Q: What surface does this minibinder cover on its target, a bacterial DUF1579 domain-containing protein?

A: It covers a broad face of beta strands and adjoining loops, rich in aromatic and aliphatic side chains. All structures and outcomes here are computed predictions, untested by experiment.

Q: The target sequence is: MTDREREFTEQMRNVVLIGNFTIEGRERRDGLPERYEITEVSKLEGDRWRFNARVKYGNVDVTLPVVVPMVWAGDTPMISITDFAIPGLGDEFGARVVFYDNRYAGTWDHGEYGGMMYGTIEPLAGQ

The starting binder, our first template, is: QKLTGDIDVSNKEEFKKFLDLLFEDKDAGISFFTLFLIMMAFVQNMSPEDAEEVGKEFGEQIKEMIEEFLKQ

Structure prediction before any mutation:
């Protein structure tokens, strides 16, 4: 792994992404809240990365592995999910999300819907 | 009942149990993109046949939650 890849791996250990997302075509000024706990990220082969995301709701507290492609603009990584097919929903999902300076920002799309997503990257308490 | 730790995301029956427990709590406040993360996990790790079965069984619940978010 390169130095920038090691740095990203360490930056994303036991963190929470806290922010908002918007839905294009809405008259609302404020976004809707979002929160993602990431326990670990790992480089796989090529441009693929595994994010271990924690899903904690009600009676579940599990960690799921999600594999996404990442590209780099200099020292700045970007998740680049294009046309991910989702069984049972009929429409593809996409997301392009940059990470820099304890912030994330990007776009999302799902069928005719789409918008922005953005927030901060913060360490999880007690780790 | 609770489900904690790592689940075998390639195991159709274990994943269905996870989804049943997840959707049992209607007030859990599951975020819009957490649903996409969940779908990515099983689509990437199951056979196409198993992923289609899970998607068809839980697709209505997922679609309903997405529609509720979009009503905001």
């Amino acid at each position: 792994m390169t130095d920038r890849e090691r740095e990203f791996t360490e930056q994303m250990r036991n963190v929470v992404l806290i922010g908002n997302f918007t839905i294009e075509g809405r008259e609302r000024r404020d976004g809707l809240p979002e929160r993602y706990e990431i326990t670990e990220v790992s480089k796989l082969e090529g441009d693929r990365w595994r994010f271990n995301a924690r899903v904690k709701y009600g009676n579940v507290d599990v960690t799921l592995p999600v594999v996404v492609p990442m590209v780099w603009a200099g020292d700045t990584p970007m998740i680049s999910i294009t046309d991910f097919a989702i069984p049972g929903l009929g429409d593809e999902f996409g997301a392009r999300v940059v990470f820099y300076d304890n912030r994330y920002a990007g776009t999302w799309d799902h069928g005719e819907y789409g918008g922005m997503m953005y927030g901060t990257i913060e360490p999880l308490a007690g780790q | 009942q609770k489900l904690t730790g790592d689940i075998d995301v390639s195991n159709k029956e274990e994943f269905k149990k996870f989804l049943d427990l997840l959707f049992e709590d209607k007030d859990a406040g599951i975020s819009f993109f957490t649903l996409f993360l969940i779908m990515m996990a099983f689509v990437q790790n199951m056979s196409p046949e198993d992923a289609e079965e899970v998607g068809k069984e839980f697709g209505e619940q997922i679609k309903e939650m997405i529609e509720e978010f979009l009503k905001q």

How do they fit together?

A: Binder helix 2 lies across that face, with F33, F36 and M40 among the target's nonpolar residues. The binder's opening loop pairs with the target strand around D61, helix 1 covers target V55 and V60, and helix 3 reaches target L89, I23 and Y113.

Q: What does G29W+A41Y do?

A: It gives a predicted loss. The binder's new loop tryptophan reaches target L32, and the tyrosine in helix 2 adds target P65 to alanine's contact with L64. However, the opening loop loses some of its hold on target V62, T63 and L64. The added bulk may displace it, though neither change is isolated.

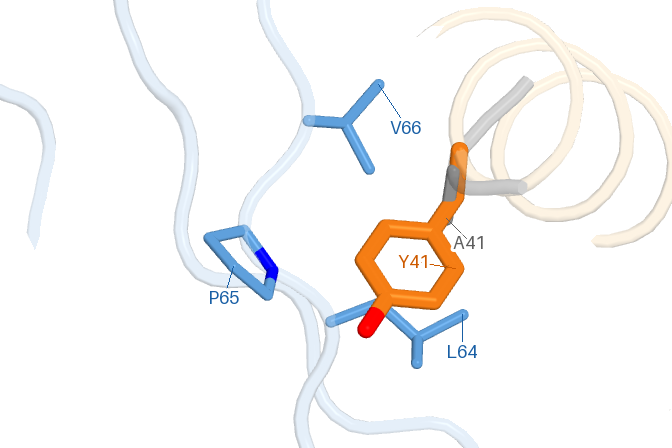
A41Y beside target L64, P65 and V66, with the old side chain gray, the new one orange and target residues blue. Each close-up shows one of several predicted models, with close polar atoms joined by dashes; the text counts only contacts that most of the models share.

Q: How about F33H+V43G, both in helix 2?

A: Predicted affinity is about the same, so the template stays. Histidine keeps target F21 and Y36 and hydrogen-bonds to E34, but gives up F93, W108 and M117. Glycine loses most of valine's contact with target F84 and P87. The new polar bond may offset some lost packing.

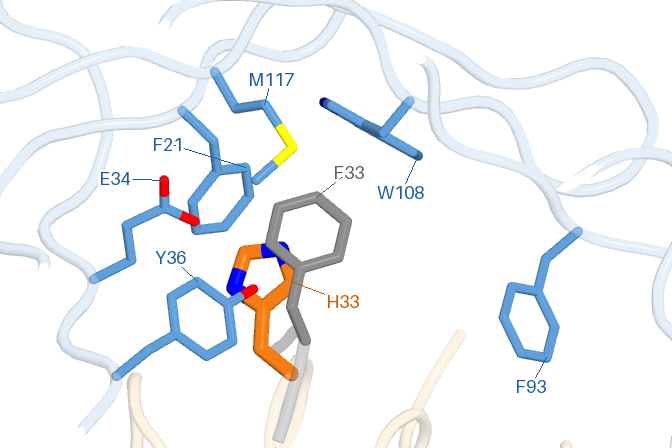
F33H among target F21, E34, Y36, F93, W108 and M117.

Q: And G59M, in helix 3?

A: It is computed to be unfavorable. Glycine only grazes target L89, whereas methionine reaches I86 and H110. Meanwhile binder F18 leaves target V55 and binder F33 leaves target F21, suggesting that making room for methionine shifts the binder.

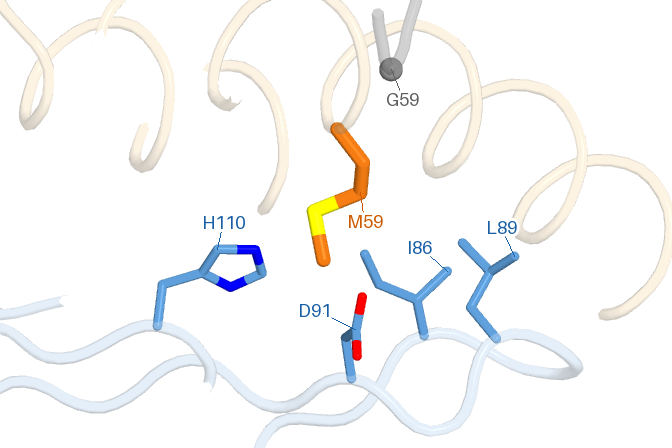
G59M near target I86, L89 and H110, with the old binder laid onto the new pose.

Q: What happens with G5Y+F32V?

A: Predicted affinity is lower. In the opening loop, tyrosine loses glycine's backbone hydrogen bonds to target D61 and T63. At the start of helix 2, valine only brushes target F21, where phenylalanine rests against both F21 and W108. This variant cannot separate the two effects.

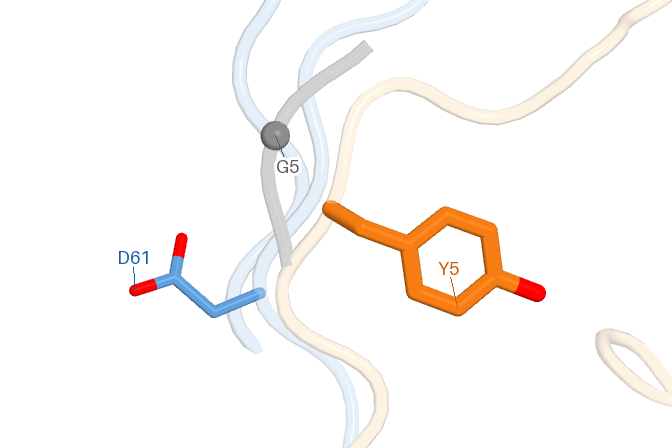
G5Y beside target D61.

Q: How does I30P+L70K fare?

A: The pair is predicted to diminish binding. Proline preserves the binder loop's contact with target Y57. Near the end of helix 3, lysine keeps target Y113 and hydrogen-bonds to H110, but loses leucine's contact with I23 and its backbone bond to R26. That may be a poor exchange, although proline could contribute too.

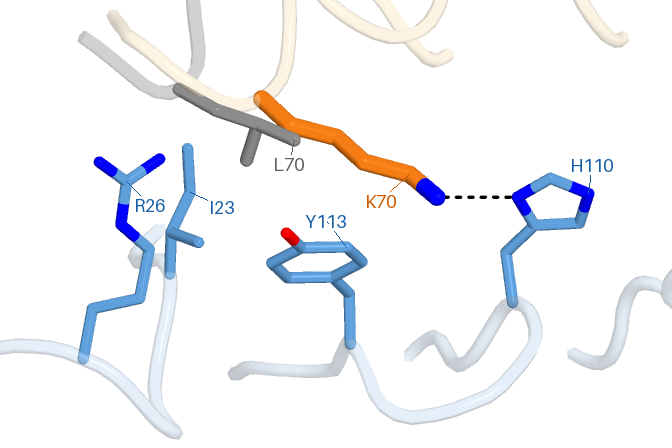
L70K with target I23, R26, H110 and Y113.

Q: What about F32V alone?

A: Predicted binding is essentially unchanged. Valine still meets target F21, and the contact with W108 appears dispensable. This points to G5Y as the likely liability in G5Y+F32V. Its missing backbone bonds may not be the whole reason, since F33H+V43G also loses them.

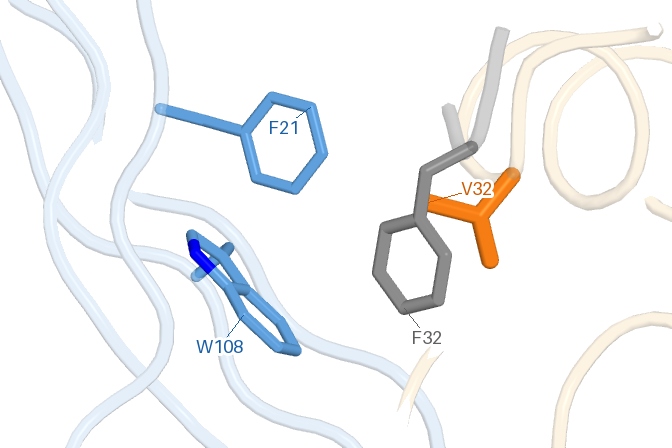
F32V beside target F21 and W108.

Q: What comes of T34A+I62M?

A: The result is a predicted loss. In helix 2, alanine touches target Y36 in place of threonine's V55. In helix 3, methionine gives up isoleucine's contact with target L89 and finds no lasting partner. Binder F33 also leaves target F21 and W108, so helix 2 may sit less snugly, through either change or both.

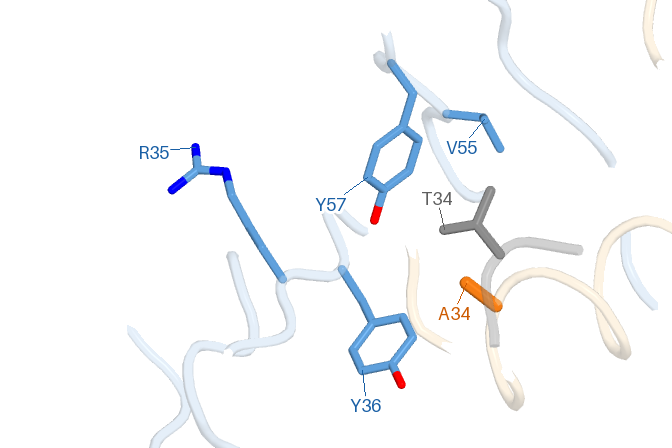
T34A near target Y36, V55 and Y57.

Q: What does S31P do, in the loop just before helix 2?

A: It brings a predicted gain, and this variant becomes the template. Serine's backbone hydrogen bond to target Y57 gives way to proline packing against both Y36 and Y57, and binder E24 gains a hydrogen bond to target N59. Proline's ring probably suits these aromatic faces, and its restricted backbone may also steady the start of the helix.

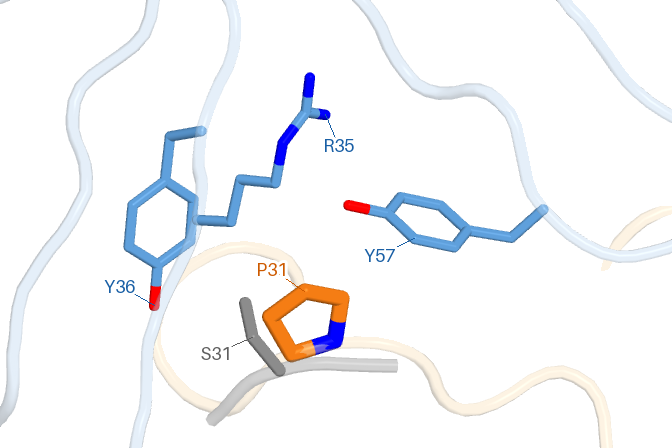
S31P beside target R35, Y36 and Y57.

Q: With S31P carried forward, what about A41R?

A: It causes a large predicted loss. Alanine sits against target L64, but with arginine the binder cannot be placed reliably, so there are no new contacts to interpret. A long, charged side chain is probably hard to accommodate against this nonpolar strand.

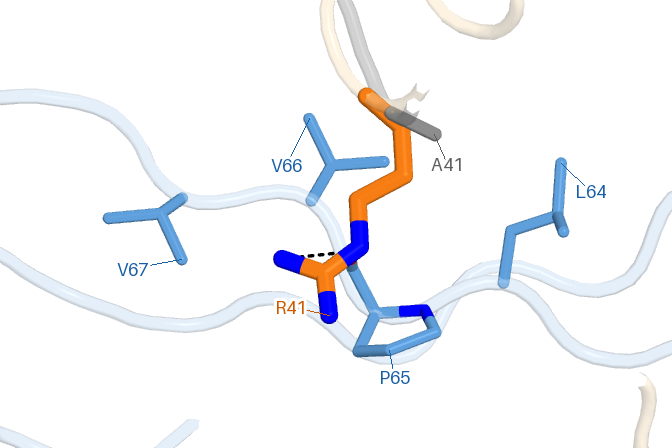
A41R beside target L64, P65, V66 and V67.

Q: And T4K+L70K?

A: This variant is computed to be unfavorable. In the opening loop, lysine leans on target D61, which threonine only skims. At binder position 70, lysine retains target Y113 but loses I23 and R26. Binder F33 also loses contacts with target F21 and W108, hinting at a disturbance beyond the changed sites.

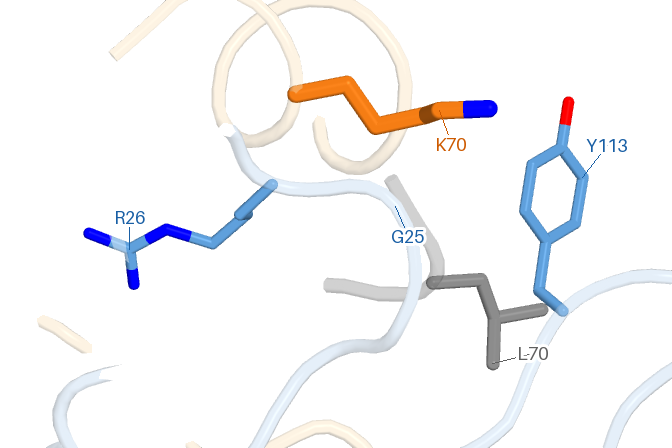
L70K near target G25, R26 and Y113, with the old binder laid onto the new pose.

Q: How does V43A compare with the template?

A: Predicted affinity holds about level, and the change is not kept. Alanine stays against target P87 while losing valine's contact with F84. This part of helix 2 seems to need little bulk.

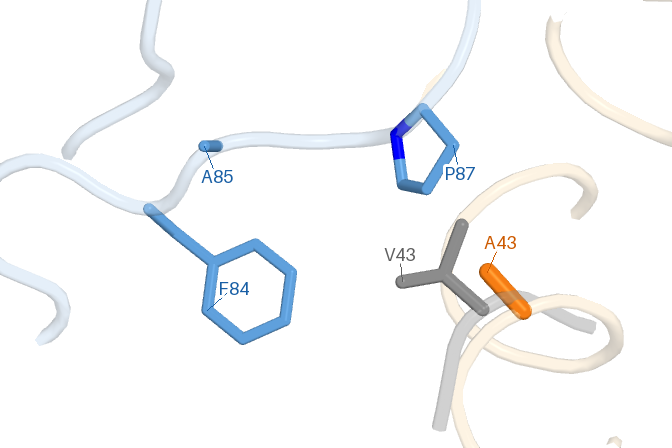
V43A beside target F84, A85 and P87.

Q: What is the effect of E52K+L70K, both in helix 3?

A: Predicted affinity is far lower. Binder K52 reaches target P87, where glutamate has no consistent contact, but K70 again keeps only Y113 of leucine's target partners. Binder P31 also comes off target Y36, and binder F18 off target V55. The new contact apparently cannot make up for these losses.

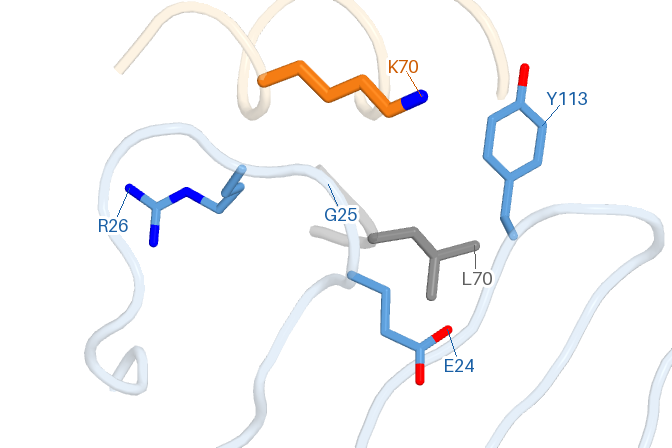
L70K near target E24, R26 and Y113, with the old binder laid onto the new pose.

Q: What does L70K do by itself?

A: It is predicted to diminish binding sharply. Lysine lies against target R26 and Y113, but the I23 contact and the backbone bond to R26 disappear. A positive charge probably suits neither nonpolar I23 nor positively charged R26. This change could therefore account for the losses in the pairs containing it, without clearing its partners.

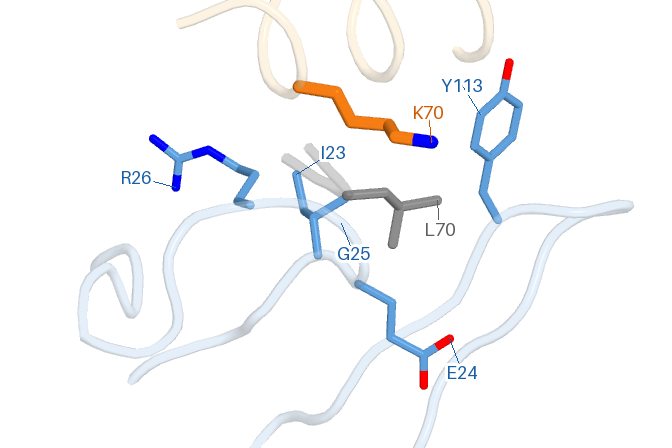
L70K near target I23, R26 and Y113, with the old binder laid onto the new pose.

Q: And L70R?

A: That too is a large predicted loss. Arginine preserves the backbone bond to target R26, rests on R26 and Y113, and adds a hydrogen bond to Y113. Like lysine alone, though, it loses I23. The site appears to favor an uncharged, nonpolar side chain over extra polar bonds.

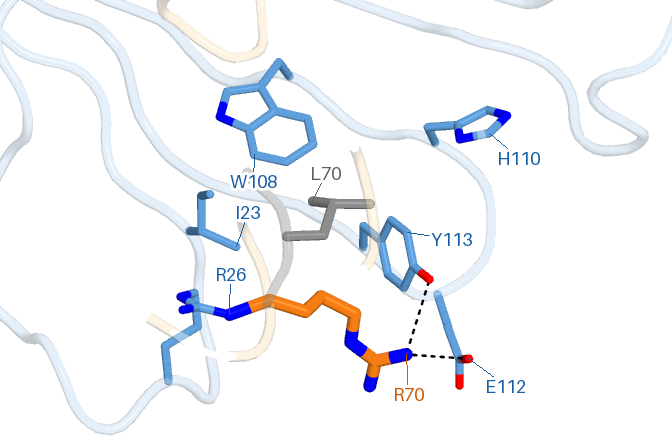
L70R among target I23, R26, H110 and Y113.

Q: What happens with F69L+L70K?

A: The combination is computed to be unfavorable, though less so than L70K alone. Binder position 69, also in helix 3, trades target F21 for I23, L32 and a backbone bond to R26. Lysine touches target I23, G25 and R26 but leaves Y113. The helix end may repack enough to soften the penalty, yet reaching I23 does not make lysine a substitute for leucine.

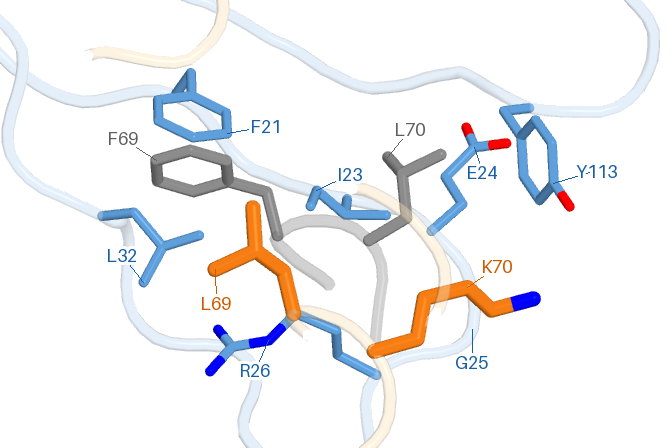
F69L+L70K near target F21, I23, R26, L32 and Y113, with the old binder laid onto the new pose.

Q: How does A41V+V43A fare?

A: It is predicted to boost binding, and both changes join S31P in the template. Valine at 41 meets target P65 and V66 in place of alanine's L64. Alanine at 43 keeps target F84 and P87, and binder F42 now reaches P87 too. Since V43A alone is neutral, A41V probably drives the gain by fitting a compact nonpolar group against the strand, although the two may cooperate.

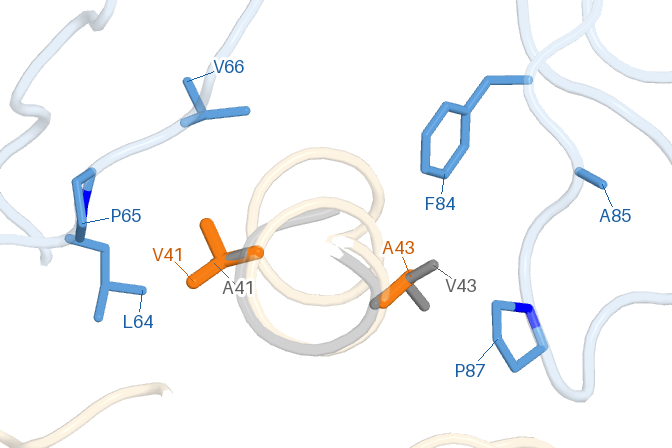
A41V+V43A beside target L64, P65, V66, F84 and P87.

Q: On that template, what does V54I do?

A: It makes no clear difference to predicted binding and is not adopted. Neither side chain at this helix 3 position consistently touches the target. Binder F36 loses target I86 and binder V41 loses target P65, at no apparent cost.

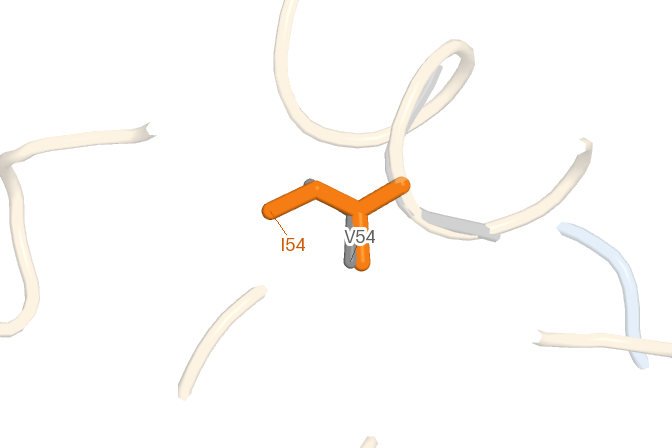
V54I, with no target residue close enough to be drawn.

Q: What about F36M+E52K?

A: Predicted affinity is lower. In helix 2, methionine keeps target F93 but loses the ring's contacts with I86 and H110. Position 52 has no regular target partner before or after. The missing aromatic surface is a plausible cause, but an effect of the charge reversal cannot be excluded.

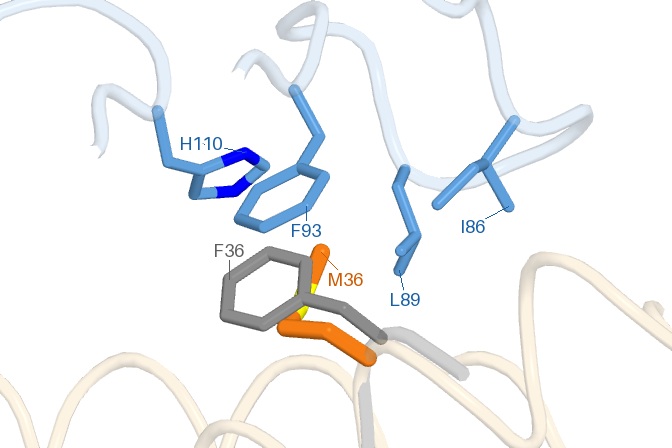
F36M among target I86, L89, F93 and H110.

Q: And I30M+F33Y?

A: It is computed to be strongly unfavorable. Methionine maintains the binder loop's contact with target Y57. Tyrosine stays against target E34 and Y36 but loses F21, F93, W108, M117 and the backbone bond to Y36. Its hydroxyl may not fit this largely nonpolar pocket. Lost packing alone seems insufficient, since the smaller histidine gives up much of it in a neutral variant, and I30M may share the blame.

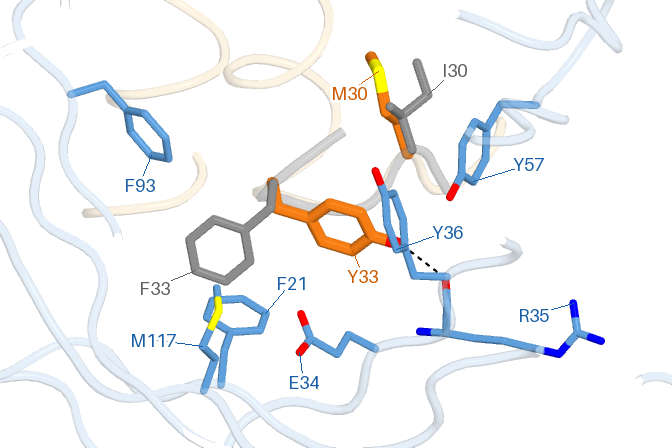
I30M+F33Y near target F21, E34, Y36, Y57, F93 and M117.

Q: Which design comes out best overall?

A: The template carrying S31P+A41V+V43A. Its predicted affinity is far higher than the starting binder's, and its interface is modelled with confidence.

Its sequence is: QKLTGDIDVSNKEEFKKFLDLLFEDKDAGIPFFTLFLIMMVFAQNMSPEDAEEVGKEFGEQIKEMIEEFLKQ

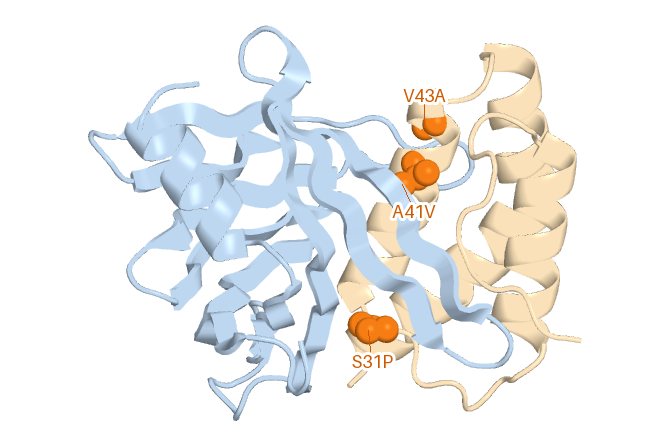
The whole final complex, with the target pale blue, the binder pale orange and the side chains of S31P, A41V and V43A as orange spheres.

Q: What does this target want from a binder?

A: The predictions favor a nonpolar helix 2 across the strands, with binder F33 in the pocket around target F21, Y36 and W108, binder F36 against target I86, F93 and H110, and binder M40 against target V66, I81 and F84. On one flank, binder F18 and the opening loop hold the target strand around V62. On the other, leucine at binder position 70 is favored against target I23 and Y113.

The predicted gains come from compact side chains: proline at binder position 31 against target Y36 and Y57, and valine at 41, together with alanine at 43. Binder positions 32 and 43 each tolerate a smaller nonpolar residue.

The predictions most clearly disfavor lysine or arginine at binder position 70 and arginine at 41, followed by methionine at 59. Tyrosine at 5, 33 or 41 and methionine at 36 also look worth avoiding, though each appears only alongside another change.